Side-chain swaps in a minibinder against an Azorhizobium response regulatory domain

The starting design is a 63-residue minibinder that lays its first helix across a response regulatory domain-containing protein from Azorhizobium. All structures and outcomes here are computed, and none has been tested at the bench.

Target sequence: MASAAYRPDLSDASPTVLVAEDDAFLRLMIADALRDAGITVIEAATADEAFTALAAGLVVHAVFTDVRMPGSMDGVELRRRLGAHWPDLPVVVTSGDLDPTVAAQLPDFVAKPYDLETVVVLILDRLRG

Starting design: MFINLYKGMNPEQLEILIALLLRAAEREDDPETKKELIEQAAQLMKFLAKREEKKKGKKKKKQ

A model of the two together, with the target as the first chain:
């Protein structure tokens, strides 16, 4: 299994989560909530930045991404690309206006507005597998 | 945190990663995590600097 090494035992190391969100205030709020839960957070303002960091060799254990962000790709396309390159990497997608039929096809979707605690619990659950 | 660097990585991509690591370090309250993020960013910056030195050396020798 090509991606097995990127999901280390959480009891030995602090997990890293990549947050892709273009709203700086919301990004800070969710990143700080995750940090308070013991997670190391890397923040990206666009899906392009997020994908570029992973392609450059950044190792993360989960991704939390908005759909609508400036740049060349949205969060649905980001999820698709991450699934092709790192099929075992959990990707949680959030949106306030995603087509419900598209949202129903996402394995991990959180509708906006969301409760910060709900997202933290979901991310922690996905980090445990 | 683990970063797997391959020879030939695009310098622009590495600059983006460095910026994201430094942003994360700036916002991190835990001193050990902050230090690790800064150290990883510094390693990437040293890698890029060495690549630029090799480029300048190659250009000089070919002249």
């Amino acid at each position: 299994m090509a991606s097995a090494a990127y999901r280390p035992d959480l009891s030995d190391a602090s997990p890293t989560v990549l947050v892709a969100e273009d709203d700086a205030f919301l990004r800070l709020m969710i990143a700080d909530a995750l940090r308070d839960a013991g997670i190391t957070v890397i923040e990206a303002a666009t899906a392009d930045e997020a994908f570029t960091a992973l392609a450059a060799g950044l190792v993360v254990h989960a991704v939390f991404t908005d759909v609508r962000m400036p740049g060349s790709m949205d969060g649905v396309e980001l999820r698709r690309r991450l699934g092709a390159h790192w099929p075992d990497l959990p990707v949680v997608v959030t949106s306030g206006d995603l087509d419900p039929t598209v949202a129903a096809q996402l394995p991990d979707f959180v509708a906006k507005p969301y409760d910060l605690e709900t997202v933290v619990v979901l991310i922690l659950d996905r980090l445990r597998g | 945190m683990f970063i797997n660097l391959y020879k030939g990585m695009n310098p622009e991509q590495l600059e983006i990663l460095i910026a994201l690591l430094l942003r994360a370090a700036e916002r991190e309250d835990d001193p050990e995590t902050k230090k690790e993020l800064i150290e990883q960013a510094a390693q990437l910056m040293k890698f890029l600097a060495k690549r630029e030195e090799k480029k300048k050396g190659k250009k000089k020798k070919k002249q």

The binder's N-terminal loop makes backbone hydrogen bonds from F2 to target V59 and from N4 to target G57. Along helix 1, binder Q13, I16 and L17 cover the target helix bearing E49, T52, A53 and A56, while binder L20 and A24 rest on the strand at target I42. Binder R23 and R27 both reach target E43, close to the like charge of the target's own R27. From helix 2, binder T33 and L37 meet target T40.

With L21M in place, the binder is predicted to bind far worse than the starting design, our running best. L21, in helix 1, only grazes target I42 and L58, yet the mutant cannot be placed with confidence. So light a contact hardly explains the loss, though leucine's shape may help support the surrounding interface.

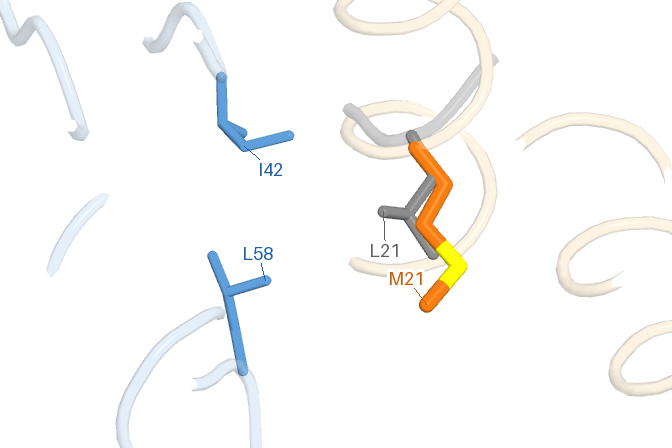
L21M laid onto the earlier design's pose, with the old side chain in gray, the new one in orange, and target I42 and L58 in blue. Each close-up shows one of several predicted models, with close polar atoms joined by dashes; the discussion ignores those that don't recur across predictions.

The R27L mutant is judged far worse in predicted binding. Binder R27 lies against target E43 and forms a salt bridge with it, and with leucine there is no reliable pose. The swap removes a positive charge near target R27, but presumably a purely greasy group is a poor neighbor for this charged patch.

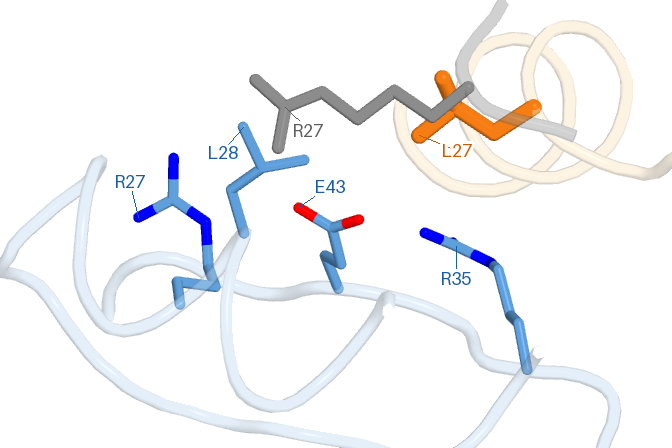
R27L with target R27, L28, R35 and E43.

Per the model, L17F probably lowers affinity sharply. Binder L17 nestles among target A53, A56 and L58, and the mutant has no dependable docking. A rigid ring may be too bulky where the two helices approach so closely.

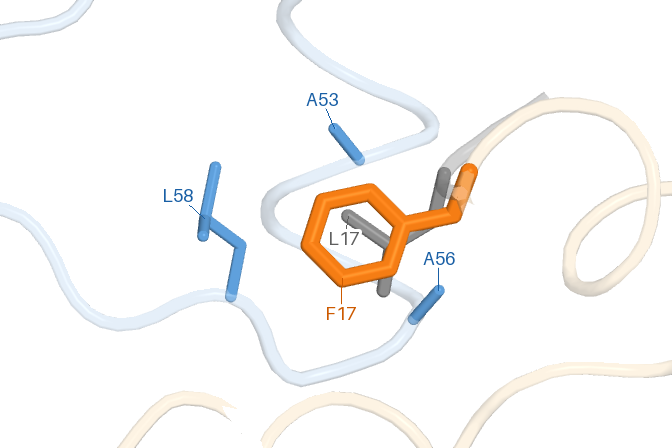
L17F laid onto the earlier design's pose, beside target A53, A56 and L58.

Relative to the running best, L37R greatly weakens the predicted association. The helix 2 leucine leans on target T40, whereas arginine leaves the complex unresolved. A long, charged side chain could disturb either that contact or the packing of the binder's own helices.

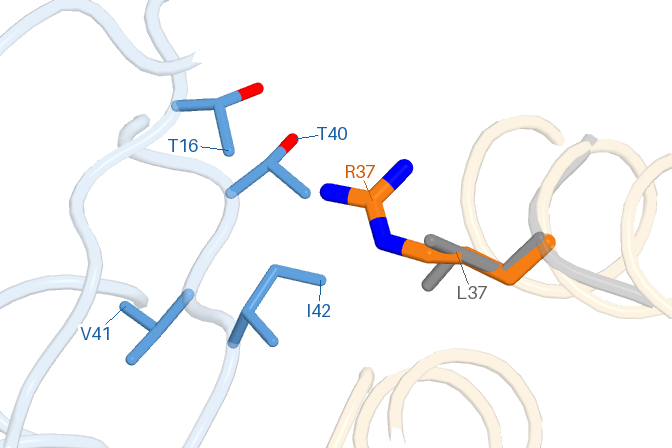
L37R laid onto the earlier design's pose, near target T16, T40, V41 and I42.

For R23I, computed binding is much lower. Binder R23 hydrogen-bonds to the backbone of target E43, and the isoleucine mutant finds no convincing pose. Isoleucine is short, nonpolar and branched near the backbone, and any of these might count against it at this polar spot.

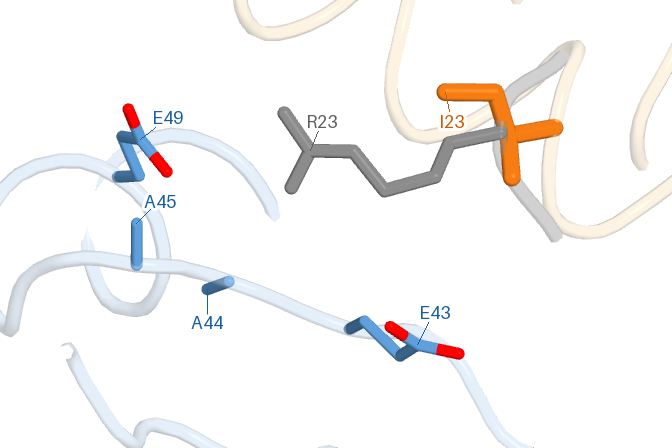
R23I with target E43, A44, A45 and E49.

Taken on its own, R23Y appears roughly neutral in the prediction. Tyrosine gives up the backbone hydrogen bond and lies against target E43 instead. Binder R27 moves away from target R27, gaining a salt bridge to D32 but nearing the like-charged R35, and binder L20 loses target A44 and E49. Gains and losses may cancel, and the starting design stays the running best.

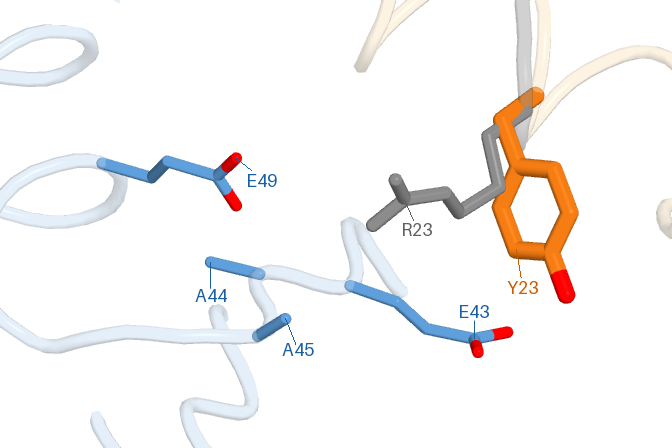
R23Y with target E43, A44, A45 and E49.

With L17K, the binder is expected to bind far worse. Leucine's fit against target A53, A56 and L58 gives way to an uncertain pose. Lysine would bring a charge into a nonpolar patch, so together with L17F this suggests that both shape and hydrophobicity matter here.

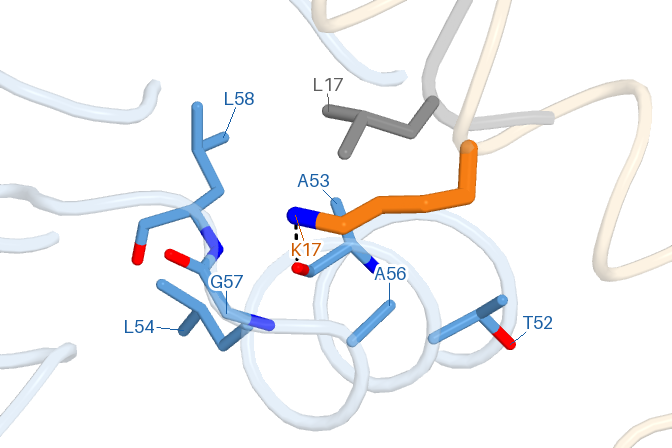
L17K with target T52, A53, A56 and L58.

Predicted binding of the L20E mutant is judged far worse. Binder L20 spans target I42, A44 and E49, and the model cannot settle the glutamate version on the target. The likely trouble is a carboxylate partly buried against nonpolar residues and close to the acidic E49.

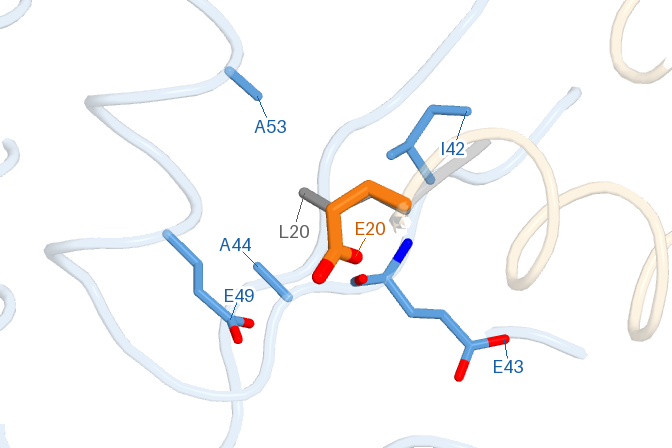
L20E laid onto the earlier design's pose, among target I42, E43, A44 and E49.

According to the model, L5N probably boosts affinity. L5, in the binder's N-terminal loop, just brushes target A56, and asparagine keeps no lasting contact. Binder I3 also loses target L58, L17 loses A53, and L37 loses T40, so these contacts do not explain the gain. Perhaps a polar residue suits the loop better than a little-used leucine. L5N becomes the running best.

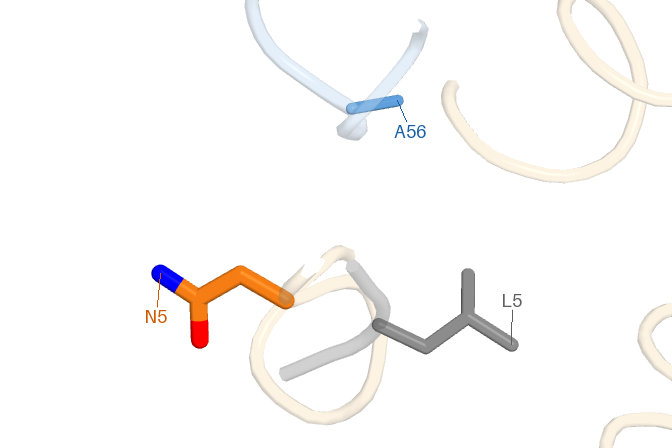
L5N beside target A56.

Against that new running best, R23K leaves the predicted association about the same. Here binder R23 has a salt bridge to target E49 as well as its hydrogen bond to the E43 backbone, and it is still near target R27. Lysine holds no persistent contact, so those bonds seem dispensable. What arginine, tyrosine and lysine share, and isoleucine lacks, is a long side chain with a polar tip. R23 stays.

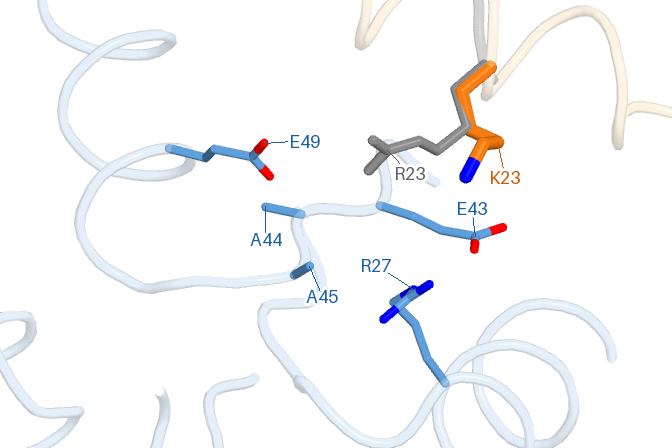
R23K with target R27, E43, A44, A45 and E49.

For M9A, computed binding is much higher. Methionine and alanine both sit against target A56 from the loop just before helix 1, and the only contact to change is a lost one between binder N4 and target V59. That does not account for the gain, but a methyl group may let the loop seat more easily than a long, flexible side chain does. The running best is now L5N+M9A.

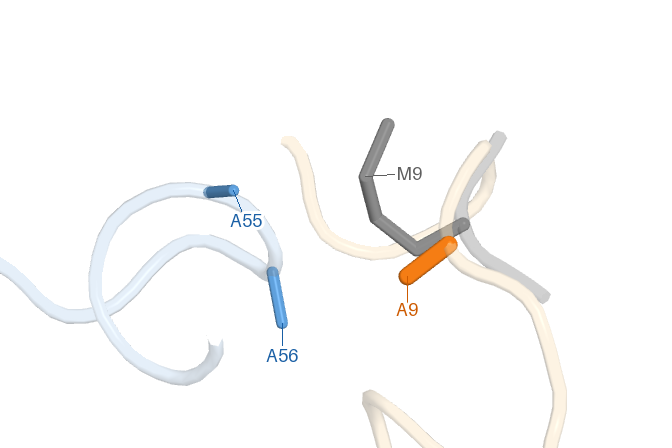
M9A beside target A55 and A56.

By itself, R27Q appears about neutral for predicted binding. In the running best, binder R27 lies along target L28, R35 and E43 and forms a salt bridge with E43. Glutamine keeps only the R35 contact, which suggests that the salt bridge is optional if the residue remains polar. The swap is not carried forward.

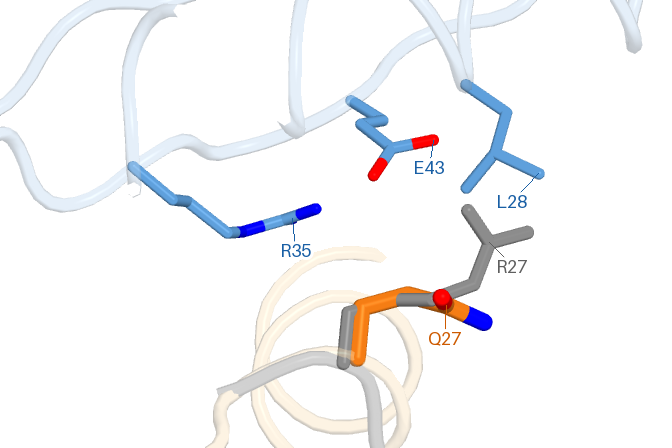
R27Q with target L28, R35 and E43.

With Y6G in place, the binder is predicted to bind worse. Tyrosine and glycine both only skim target A56, and binder N4 even regains target V59. The cause may lie within the binder, since glycine removes a ring and makes the loop more flexible.

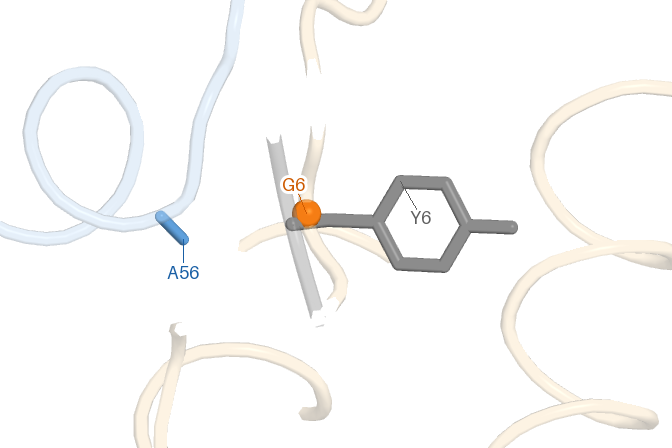
Y6G beside target A56.

The R27H mutant is judged about equivalent in predicted binding. Histidine stays against target L28 and E43, loses R35, and replaces the salt bridge with a hydrogen bond to E43, while binder R23 comes to rest against E43. Polarity again looks like the common thread, although leucine was tried in an earlier background. R27 is retained.

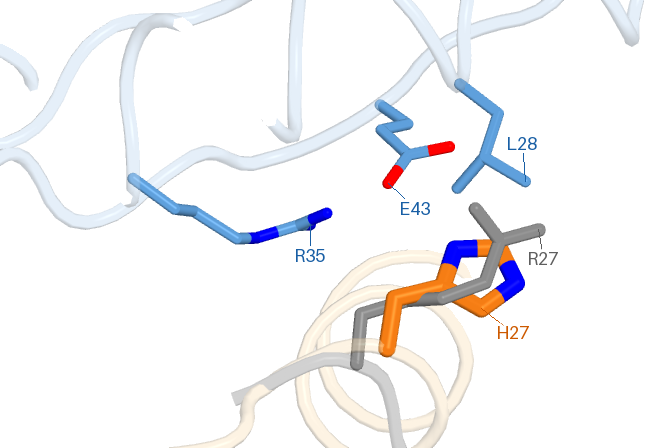
R27H with target L28, R35 and E43.

Per the model, Y6F probably does little to affinity. Phenylalanine touches target A56 as lightly as tyrosine does, and binder L20 loses target A44. Set beside Y6G, this suggests that the ring is useful and the hydroxyl expendable. Y6 stays.

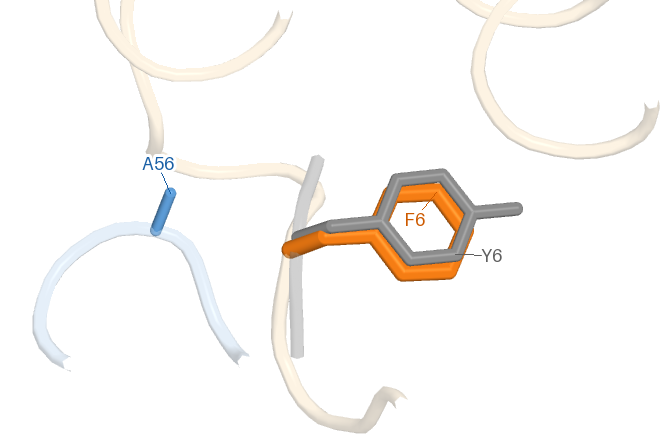
Y6F beside target A56.

Relative to the running best, L17I weakens the predicted association. Binder L17 touches target A56 and L58, while isoleucine keeps A56 and trades L58 for A53. Binder Q13 gains target A56, and L20 loses A44. Even an isomer falls short, so leucine's branching seems to fit best, perhaps because it reaches L58.

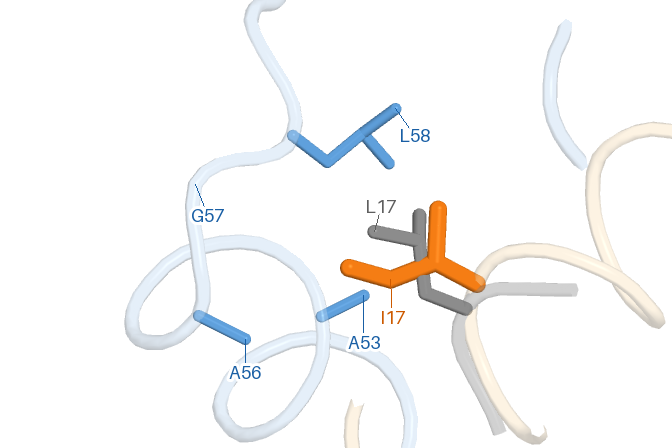
L17I with target A53, A56, G57 and L58.

For L21S, computed binding is lower. Serine loses leucine's faint contact with target I42 and L58, and the design falls behind even though binder R23 now lies against target E43 and binder E28 forms a salt bridge with target R35. Since methionine also fares badly, this position seems to need leucine's particular shape, beyond simply being nonpolar.

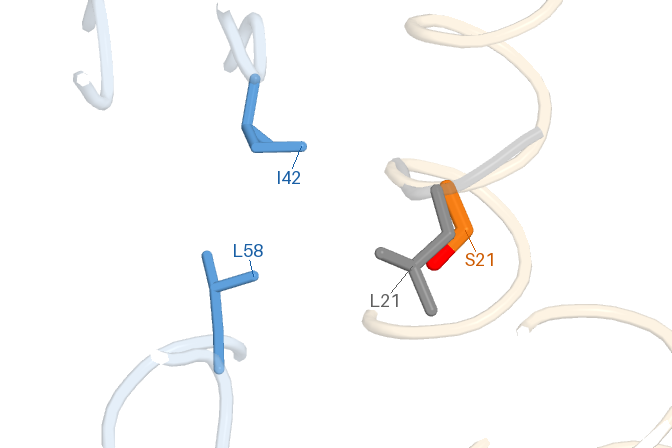
L21S with target I42 and L58.

Taken alone, A24L appears to disfavor binding strongly in the model. Binder A24 sits directly on target I42, and the leucine mutant has no trustworthy pose. There is probably room for little more than a methyl group between helix and strand.

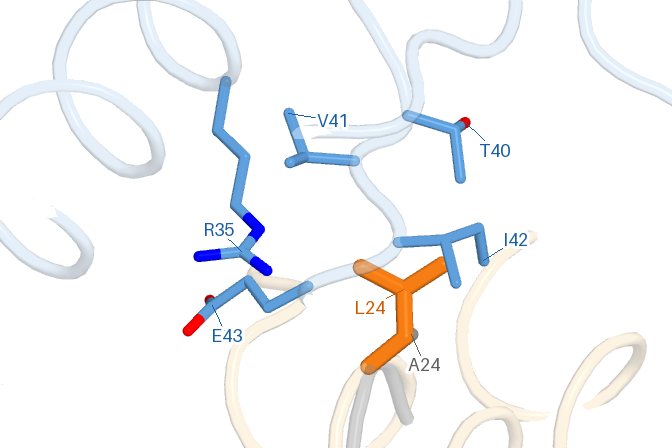
A24L laid onto the earlier design's pose, near target R35, T40, I42 and E43.

The best design overall is L5N+M9A, which has a confidently modelled interface and is predicted to bind far better than the start.

Final design: MFINNYKGANPEQLEILIALLLRAAEREDDPETKKELIEQAAQLMKFLAKREEKKKGKKKKKQ

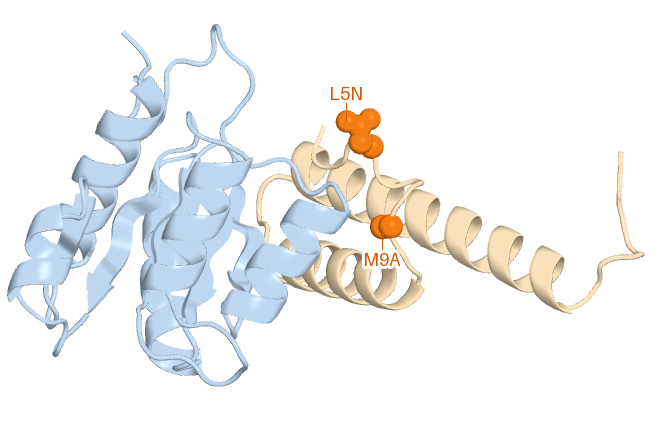
The whole final complex, with the target in pale blue, the binder in pale orange and the side chains that differ from the start as orange spheres.

For this target, the predictions favor a closely fitted nonpolar helix face, with leucine at binder position 17 against target A56 and L58, leucine at 20 over target I42 and A44, leucine at 21 alongside, and alanine at 24 on target I42. They also favor leucine over arginine at binder position 37. Binder F2 and N4 hold the backbone of target V59 and G57, Q13 and I16 cover target T52, and T33 meets target T40, though none of these binder residues was varied.

In the binder loop beside target A56, the predictions prefer asparagine at 5, an aromatic ring at 6 and alanine at 9. Around target E43 they accept several polar residues, with arginine, lysine or tyrosine at binder position 23 and arginine, glutamine or histidine at 27. They argue against aliphatic residues at those two positions, charge at 17 or 20, extra bulk at 17 or 24, and glycine at 6.